Scientist: The target is a J domain-containing protein from Myxococcia, with this sequence: MDETEFRQWAAAIHRAFAALDSSSYYQVLGVGPADPQELIRRAFHRRATQLHPDRHRDTPEPARSEVYALFKRMTEAYRVLIDHDLRHSYDAGLPSGRLRLTDEVEASRPKSEDDELRTPAGRRHYRAAKDALAAGDVQGAELNLSLAMSHEPDSPLLAKLFADVRARRALRQTGRSG

The starting minibinder is: DDDDDEDEEELLEYYRDNRALRDREIDEMFDSSSRGGGSSSAEEWFRRFERALEEERRRYRRRRRRR

This is the structural model for those sequences.
Amino acid sequence: MDETEFRQWAAAIHRAFAALDSSSYYQVLGVGPADPQELIRRAFHRRATQLHPDRHRDTPEPARSEVYALFKRMTEAYRVLIDHDLRHSYDAGLPSGRLRLTDEVEASRPKSEDDELRTPAGRRHYRAAKDALAAGDVQGAELNLSLAMSHEPDSPLLAKLFADVRARRALRQTGRSG
Amino acid sequence: DDDDDEDEEELLEYYRDNRALRDREIDEMFDSSSRGGGSSSAEEWFRRFERALEEERRRYRRRRRRR
């Protein structure tokens, strides 16, 4: 590839990469939202061949990393769109702006206790309470939980932990550590 | 639609159960490509990828049928 051809290609790769955060899976594969699975399969096969790692092992950065990101998003898009049930779920969220069925690798993790908290202040005070409990500071934990509850008064997570901490505080007065 | 929330959770769990494996295969493919080689064809990768997706879908459908 001569220098001019490479620059044109790299610019196109960069534009596609930069558009990923605003692209639906259909746009990533260059297909329509009503296209049948066979057309989606053919489009994916063509694009996967064009971006396959064997074609880009000597490609300079940043283009090589951008190809990697595009290839990964294409396989994600295909995996969802070629499965009838996953496609149905994807299409249901698309009108409200959900461009990816799951956004991050972290989405596959079990739910964290923190995930129920909706506010940054609530999460900050909850974390401080957990740190205080780990340090044996039961009074500091209770204070931080009451602060977290002022930001998220309807959280069953916070209410349960607050009750547990108050019980530990009562036991501390008898010389036990809970 | 409340019952559909449980079906959606099962569907997303099926997706998650196999996603990390697919992502790792892609990461490894790019790492291998940076060292050279290139005897692995895109066509062979595509066939393997298709077979893996079909097997995942088949397992999911068997689980749903047992419900």

Colleague: Every structure and every effect on binding here comes from computation, not experiment.

Scientist: Good or bad for binding: F49N, in the binder's second helix?

Colleague: Very bad, by the prediction. Binder F49 lies against target F44, T75 and Y78, and with asparagine no reliable bound arrangement emerges. A small, polar amide probably cannot fill that largely aromatic patch. The starting sequence remains the working design.

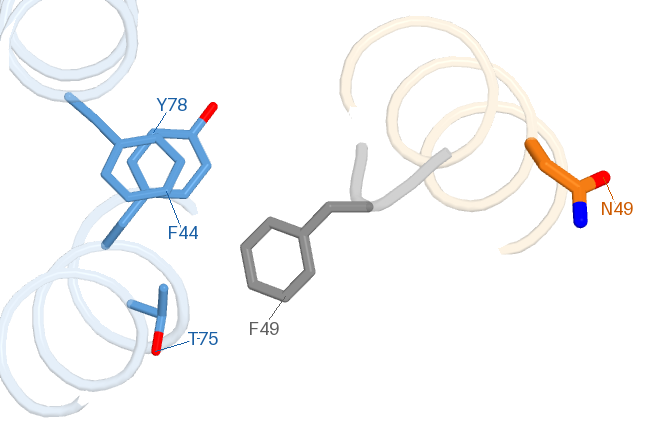
Binder edit F49N overlaid on the earlier pose, with the old side chain gray, the new one orange, and target F44, T75 and Y78 blue. Each close-up shows one of several predicted models, with close polar atoms joined by dashes; the text follows the consensus of the predictions, so the two can differ.

Scientist: Would the Y15N variant, edited in the first helix, bind more weakly than the working design, or more strongly?

Colleague: More strongly, the model predicts. The tyrosine rests against target R79, V80, L86 and T102. Asparagine keeps the L86 contact and adds hydrogen bonds to R79 and the backbone of target L101, suggesting that a compact polar group fits better. Elsewhere, binder R16 gains a salt bridge to target D103, while binder E56 loses one to R79. Y15N joins the working design.

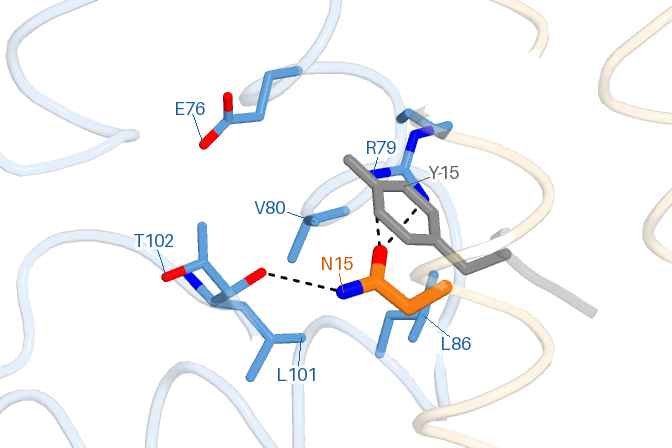
Binder edit Y15N among target R79, V80, L86, L101 and T102.

Scientist: Is it correct to say that the F30N variant outperforms the working design?

Colleague: No, it is predicted to underperform badly. At the end of the first helix, binder F30 nestles among target P53, V67, Y68 and F71. Asparagine leaves the binder without a convincing placement, probably because a hydrophobic anchor is gone. F30 stays.

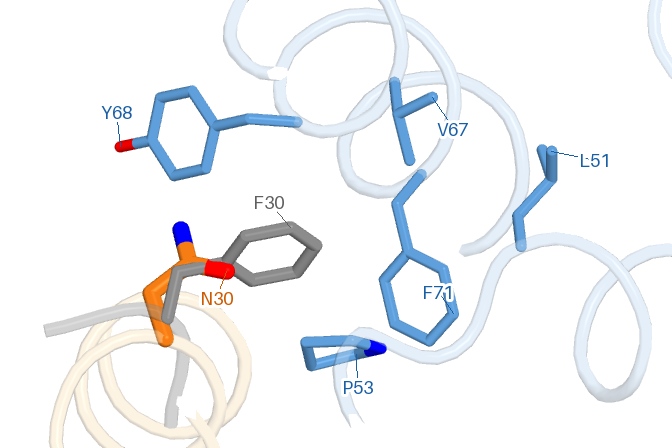
Binder edit F30N overlaid on the earlier pose, with target P53, V67, Y68 and F71.

Scientist: Give a verdict on R22F: tighter, looser, or the same binding?

Colleague: Tighter, as modelled. This first-helix arginine only grazes target R79, whereas phenylalanine settles against it, and binder F49 gains contact with R79 too. The benefit could come from the added packing or from removing a positive charge near another. R22F is carried forward.

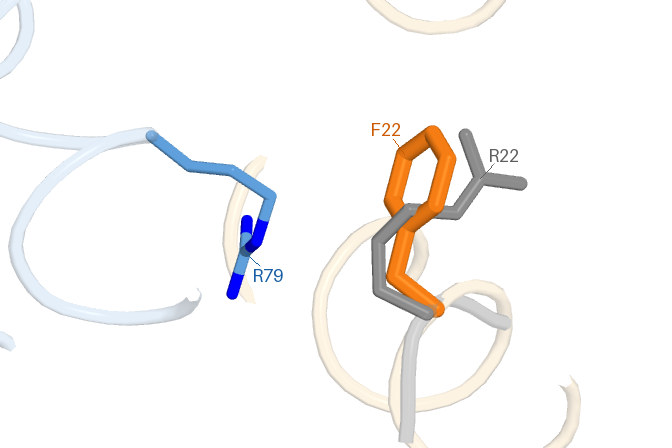
Binder edit R22F beside target R79, with the old binder overlaid on the new pose.

Scientist: Is the F46L variant a stronger or weaker binder than the working design?

Colleague: Neither; it is predicted to be about on par. In the second helix, binder F46 contacts target R41, F44 and H45. Leucine trades R41 for target A48 and keeps the others, so a nonaromatic hydrophobic side chain seems adequate. The working design keeps F46.

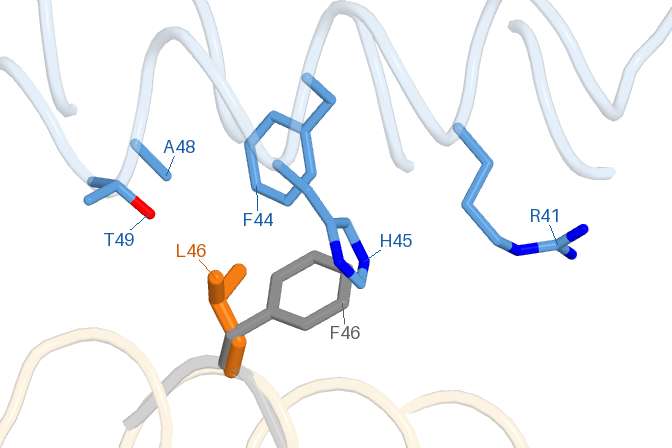
Binder edit F46L with target R41, F44, H45 and A48.

Scientist: Is D23A good or bad for binding?

Colleague: Bad, by a large computed margin. Binder D23, in the first helix, lies against target K72, while alanine makes no lasting contact. Aspartate's negative charge plausibly complements the lysine. Binder R19 also loses its salt bridge to target E106, so the cost may extend further. D23 stays.

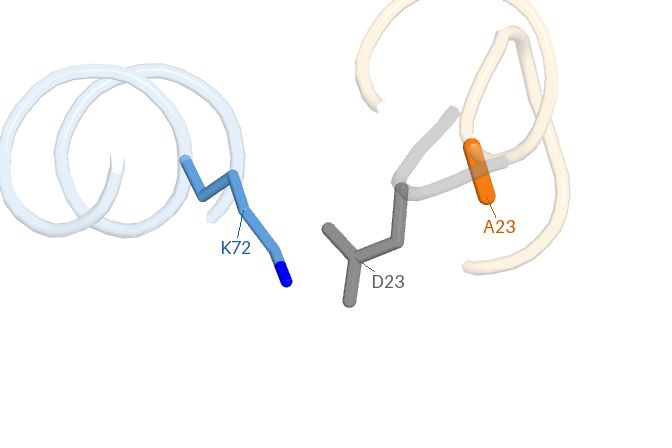
Binder edit D23A beside target K72.

Scientist: Would D31E weaken binding or strengthen it?

Colleague: Probably neither; the predictions are roughly equal. Either acid at this binder loop position forms a salt bridge with target R124, which may be what matters. The longer glutamate also leans against R124, but binder F30 loses a backbone hydrogen bond to target R64. The edit is not kept.

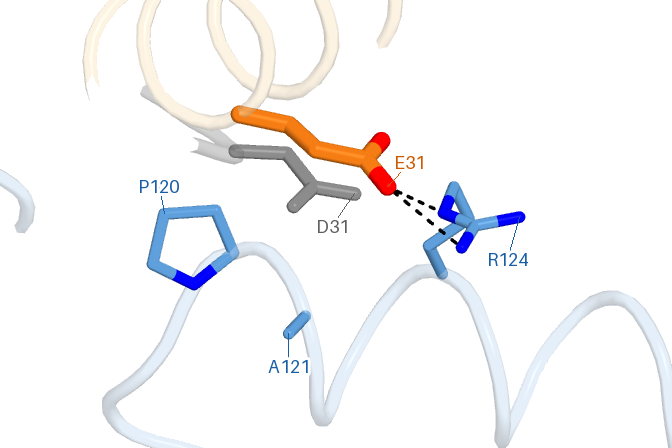
Binder edit D31E near target P120, A121 and R124.

Scientist: Is it fair to say that the S34R variant outperforms the working design?

Colleague: No, predicted performance is on par. The binder's loop serine has no persistent partner. Arginine reaches target R64, but repulsion between their positive charges may cancel the value of touching. S34 remains.

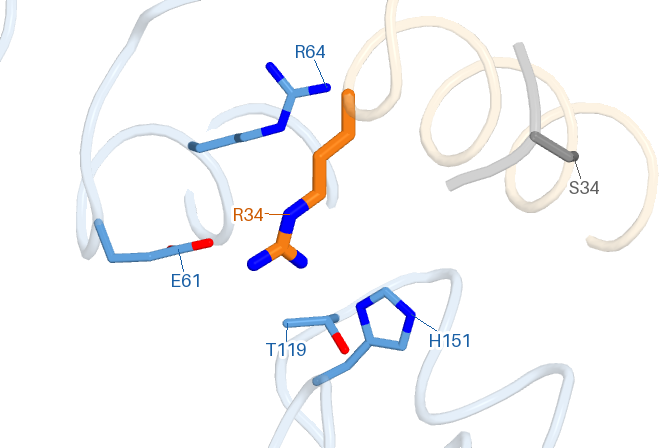
Binder edit S34R near target E61 and R64, with the old binder overlaid on the new pose.

Scientist: Your verdict on L12I: tighter, looser, or the same?

Colleague: Looser, in the model. Binder L12, in the first helix, touches target L101 and D103; isoleucine meets V105 and E106 instead. The salt bridges from binder R16 and R19 also disappear. Branching closer to the backbone may disturb how this stretch sits. L12 stays.

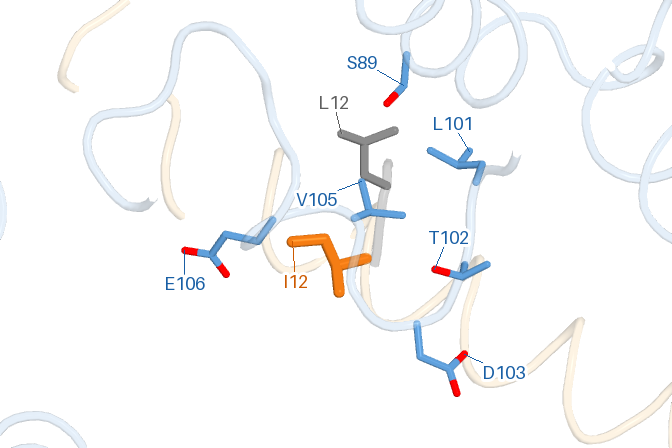
Binder edit L12I with target L101, D103, V105 and E106.

Scientist: Is the F46H variant stronger or weaker than the working design?

Colleague: Weaker, by the prediction. Histidine still meets target F44 and H45 but loses R41. Leucine loses that contact without penalty, so histidine's greater polarity is the likelier cause. F46 is retained.

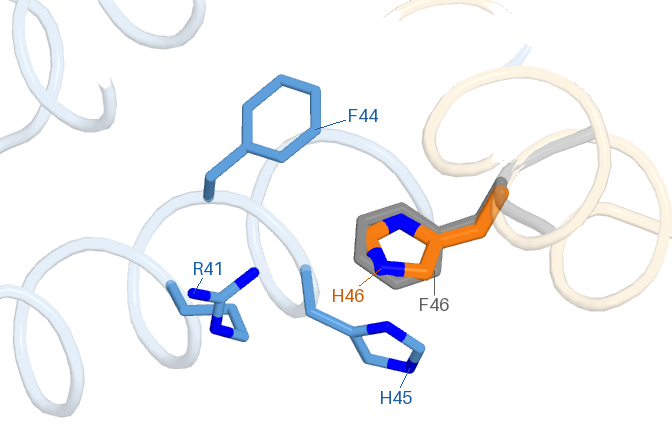
Binder edit F46H with target R41, F44 and H45.

Scientist: Good or bad for binding: N15F?

Colleague: Very bad, as computed. Phenylalanine spreads across target R79, V80, L86, L101 and T102 but cannot make asparagine's side-chain hydrogen bonds. Binder R16 also loses its bridge to target D103. With tyrosine likewise trailing asparagine, well-placed polar bonds appear to matter more here than aromatic bulk. N15 stays.

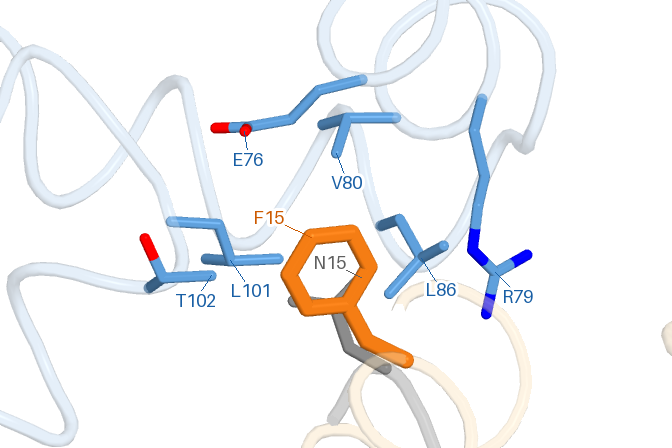
Binder edit N15F among target R79, V80, L86, L101 and T102, with the old binder overlaid on the new pose.

Scientist: Would the S41V variant bind more weakly or more strongly?

Colleague: More weakly, the prediction says. Just before the second helix, binder S41 brushes target H52 and D54. Valine presses against D54, and a greasy group may be a poor neighbour for that charge. The edit is dropped.

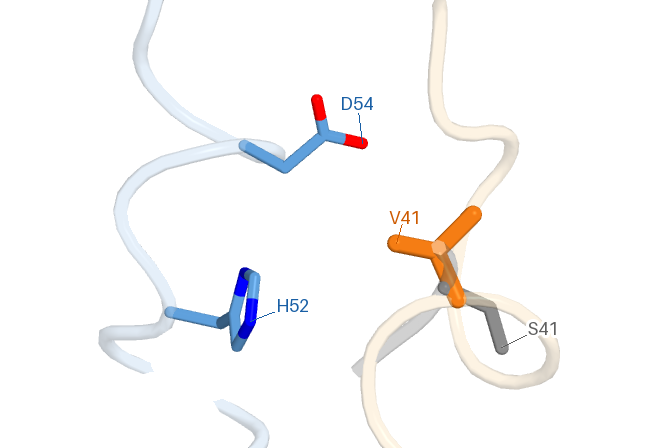
Binder edit S41V beside target H52 and D54.

Scientist: Is it correct that the F22A variant outperforms the working design?

Colleague: No, the two are modelled as about level. Alanine gives up the ring's packing against target R79 and only skims it and T75. This suggests that the R22F gain owes more to removing arginine than to adding a ring. F22 remains.

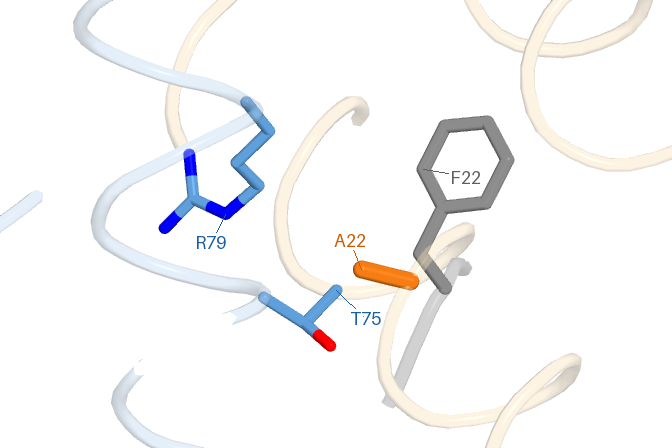
Binder edit F22A near target T75 and R79, with the old binder overlaid on the new pose.

Scientist: Tighter, looser, or the same with A42Q?

Colleague: Looser, by computation. Binder A42, at the start of the second helix, sits against target T49 and H52. Glutamine keeps H52 but exchanges T49 for target R55, and binder F30 loses touch with target V67. The longer side chain may upset a close fit. A42 stays.

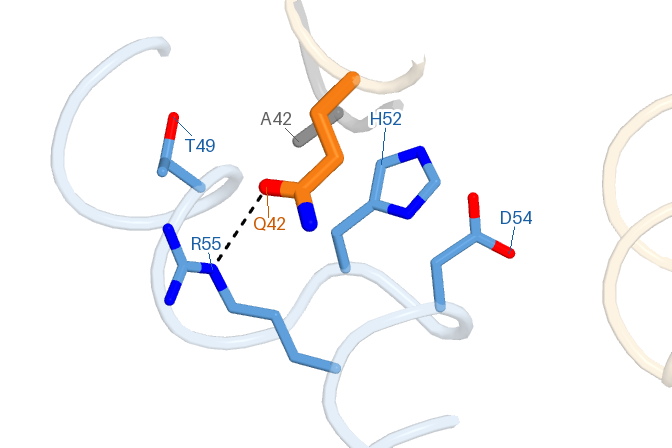
Binder edit A42Q with target T49, H52, D54 and R55.

Scientist: Is the D27N variant a stronger or weaker binder?

Colleague: Far weaker, the model predicts. Binder D27, in the first helix, forms salt bridges with target K72 and R127 and a hydrogen bond with Y68. Asparagine keeps the hydrogen bond but loses the bridges. Their shapes are so similar that charge is probably decisive. D27 is kept.

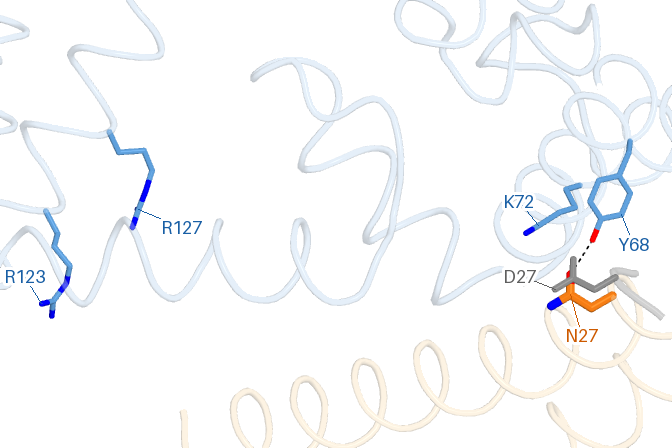
Binder edit D27N with target Y68, K72, R123 and R127.

Scientist: Is M29F good or bad for binding?

Colleague: Bad, as predicted. Late in the first helix, binder M29 touches target H52, P53 and F71. Phenylalanine loses F71, and neighbouring binder F30 loses target V67. Flexible methionine may fit where a rigid ring cannot. M29 stays.

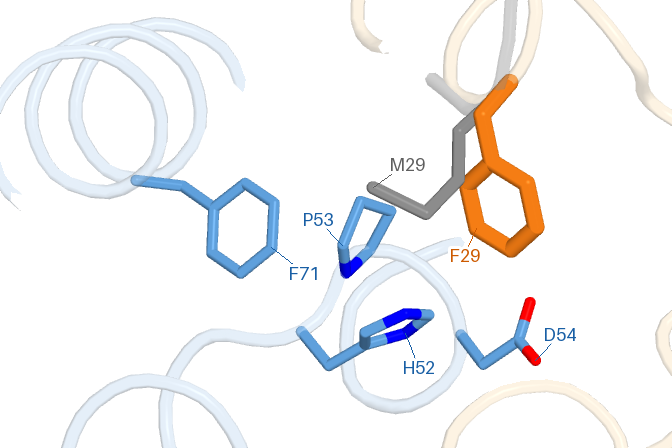
Binder edit M29F with target H52, P53, D54 and F71.

Scientist: Which design comes out best overall?

Colleague: The one carrying Y15N and R22F, predicted to bind far better than the start: DDDDDEDEEELLEYNRDNRALFDREIDEMFDSSSRGGGSSSAEEWFRRFERALEEERRRYRRRRRRR

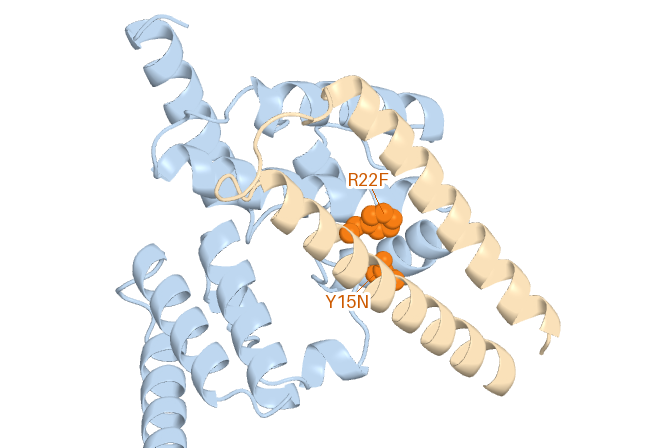
The whole final complex, with the target pale blue, the binder pale orange, and the changed side chains N15 and F22 as orange spheres.

Scientist: What does this target want from a binder?

Colleague: The predictions favor hydrophobic anchors: binder F30 against target P53, V67, Y68 and F71, and binder F49 against target F44, T75 and Y78. In support, they favor phenylalanine or leucine at binder position 46, methionine at 29, leucine at 12, and small residues at 41 and 42.

They also favor acidic binder residues facing the target's basic ones: D23 and D27 near target K72, and either acid at 31 near target R124. Binder position 15 does best with asparagine, bonding to target R79 and the L101 backbone, while position 22 accepts an uncharged side chain, large or small.

The changes they disfavor are polar replacements at the anchors, neutralizing binder D23 or D27, a ring at position 15, and arginine at 22.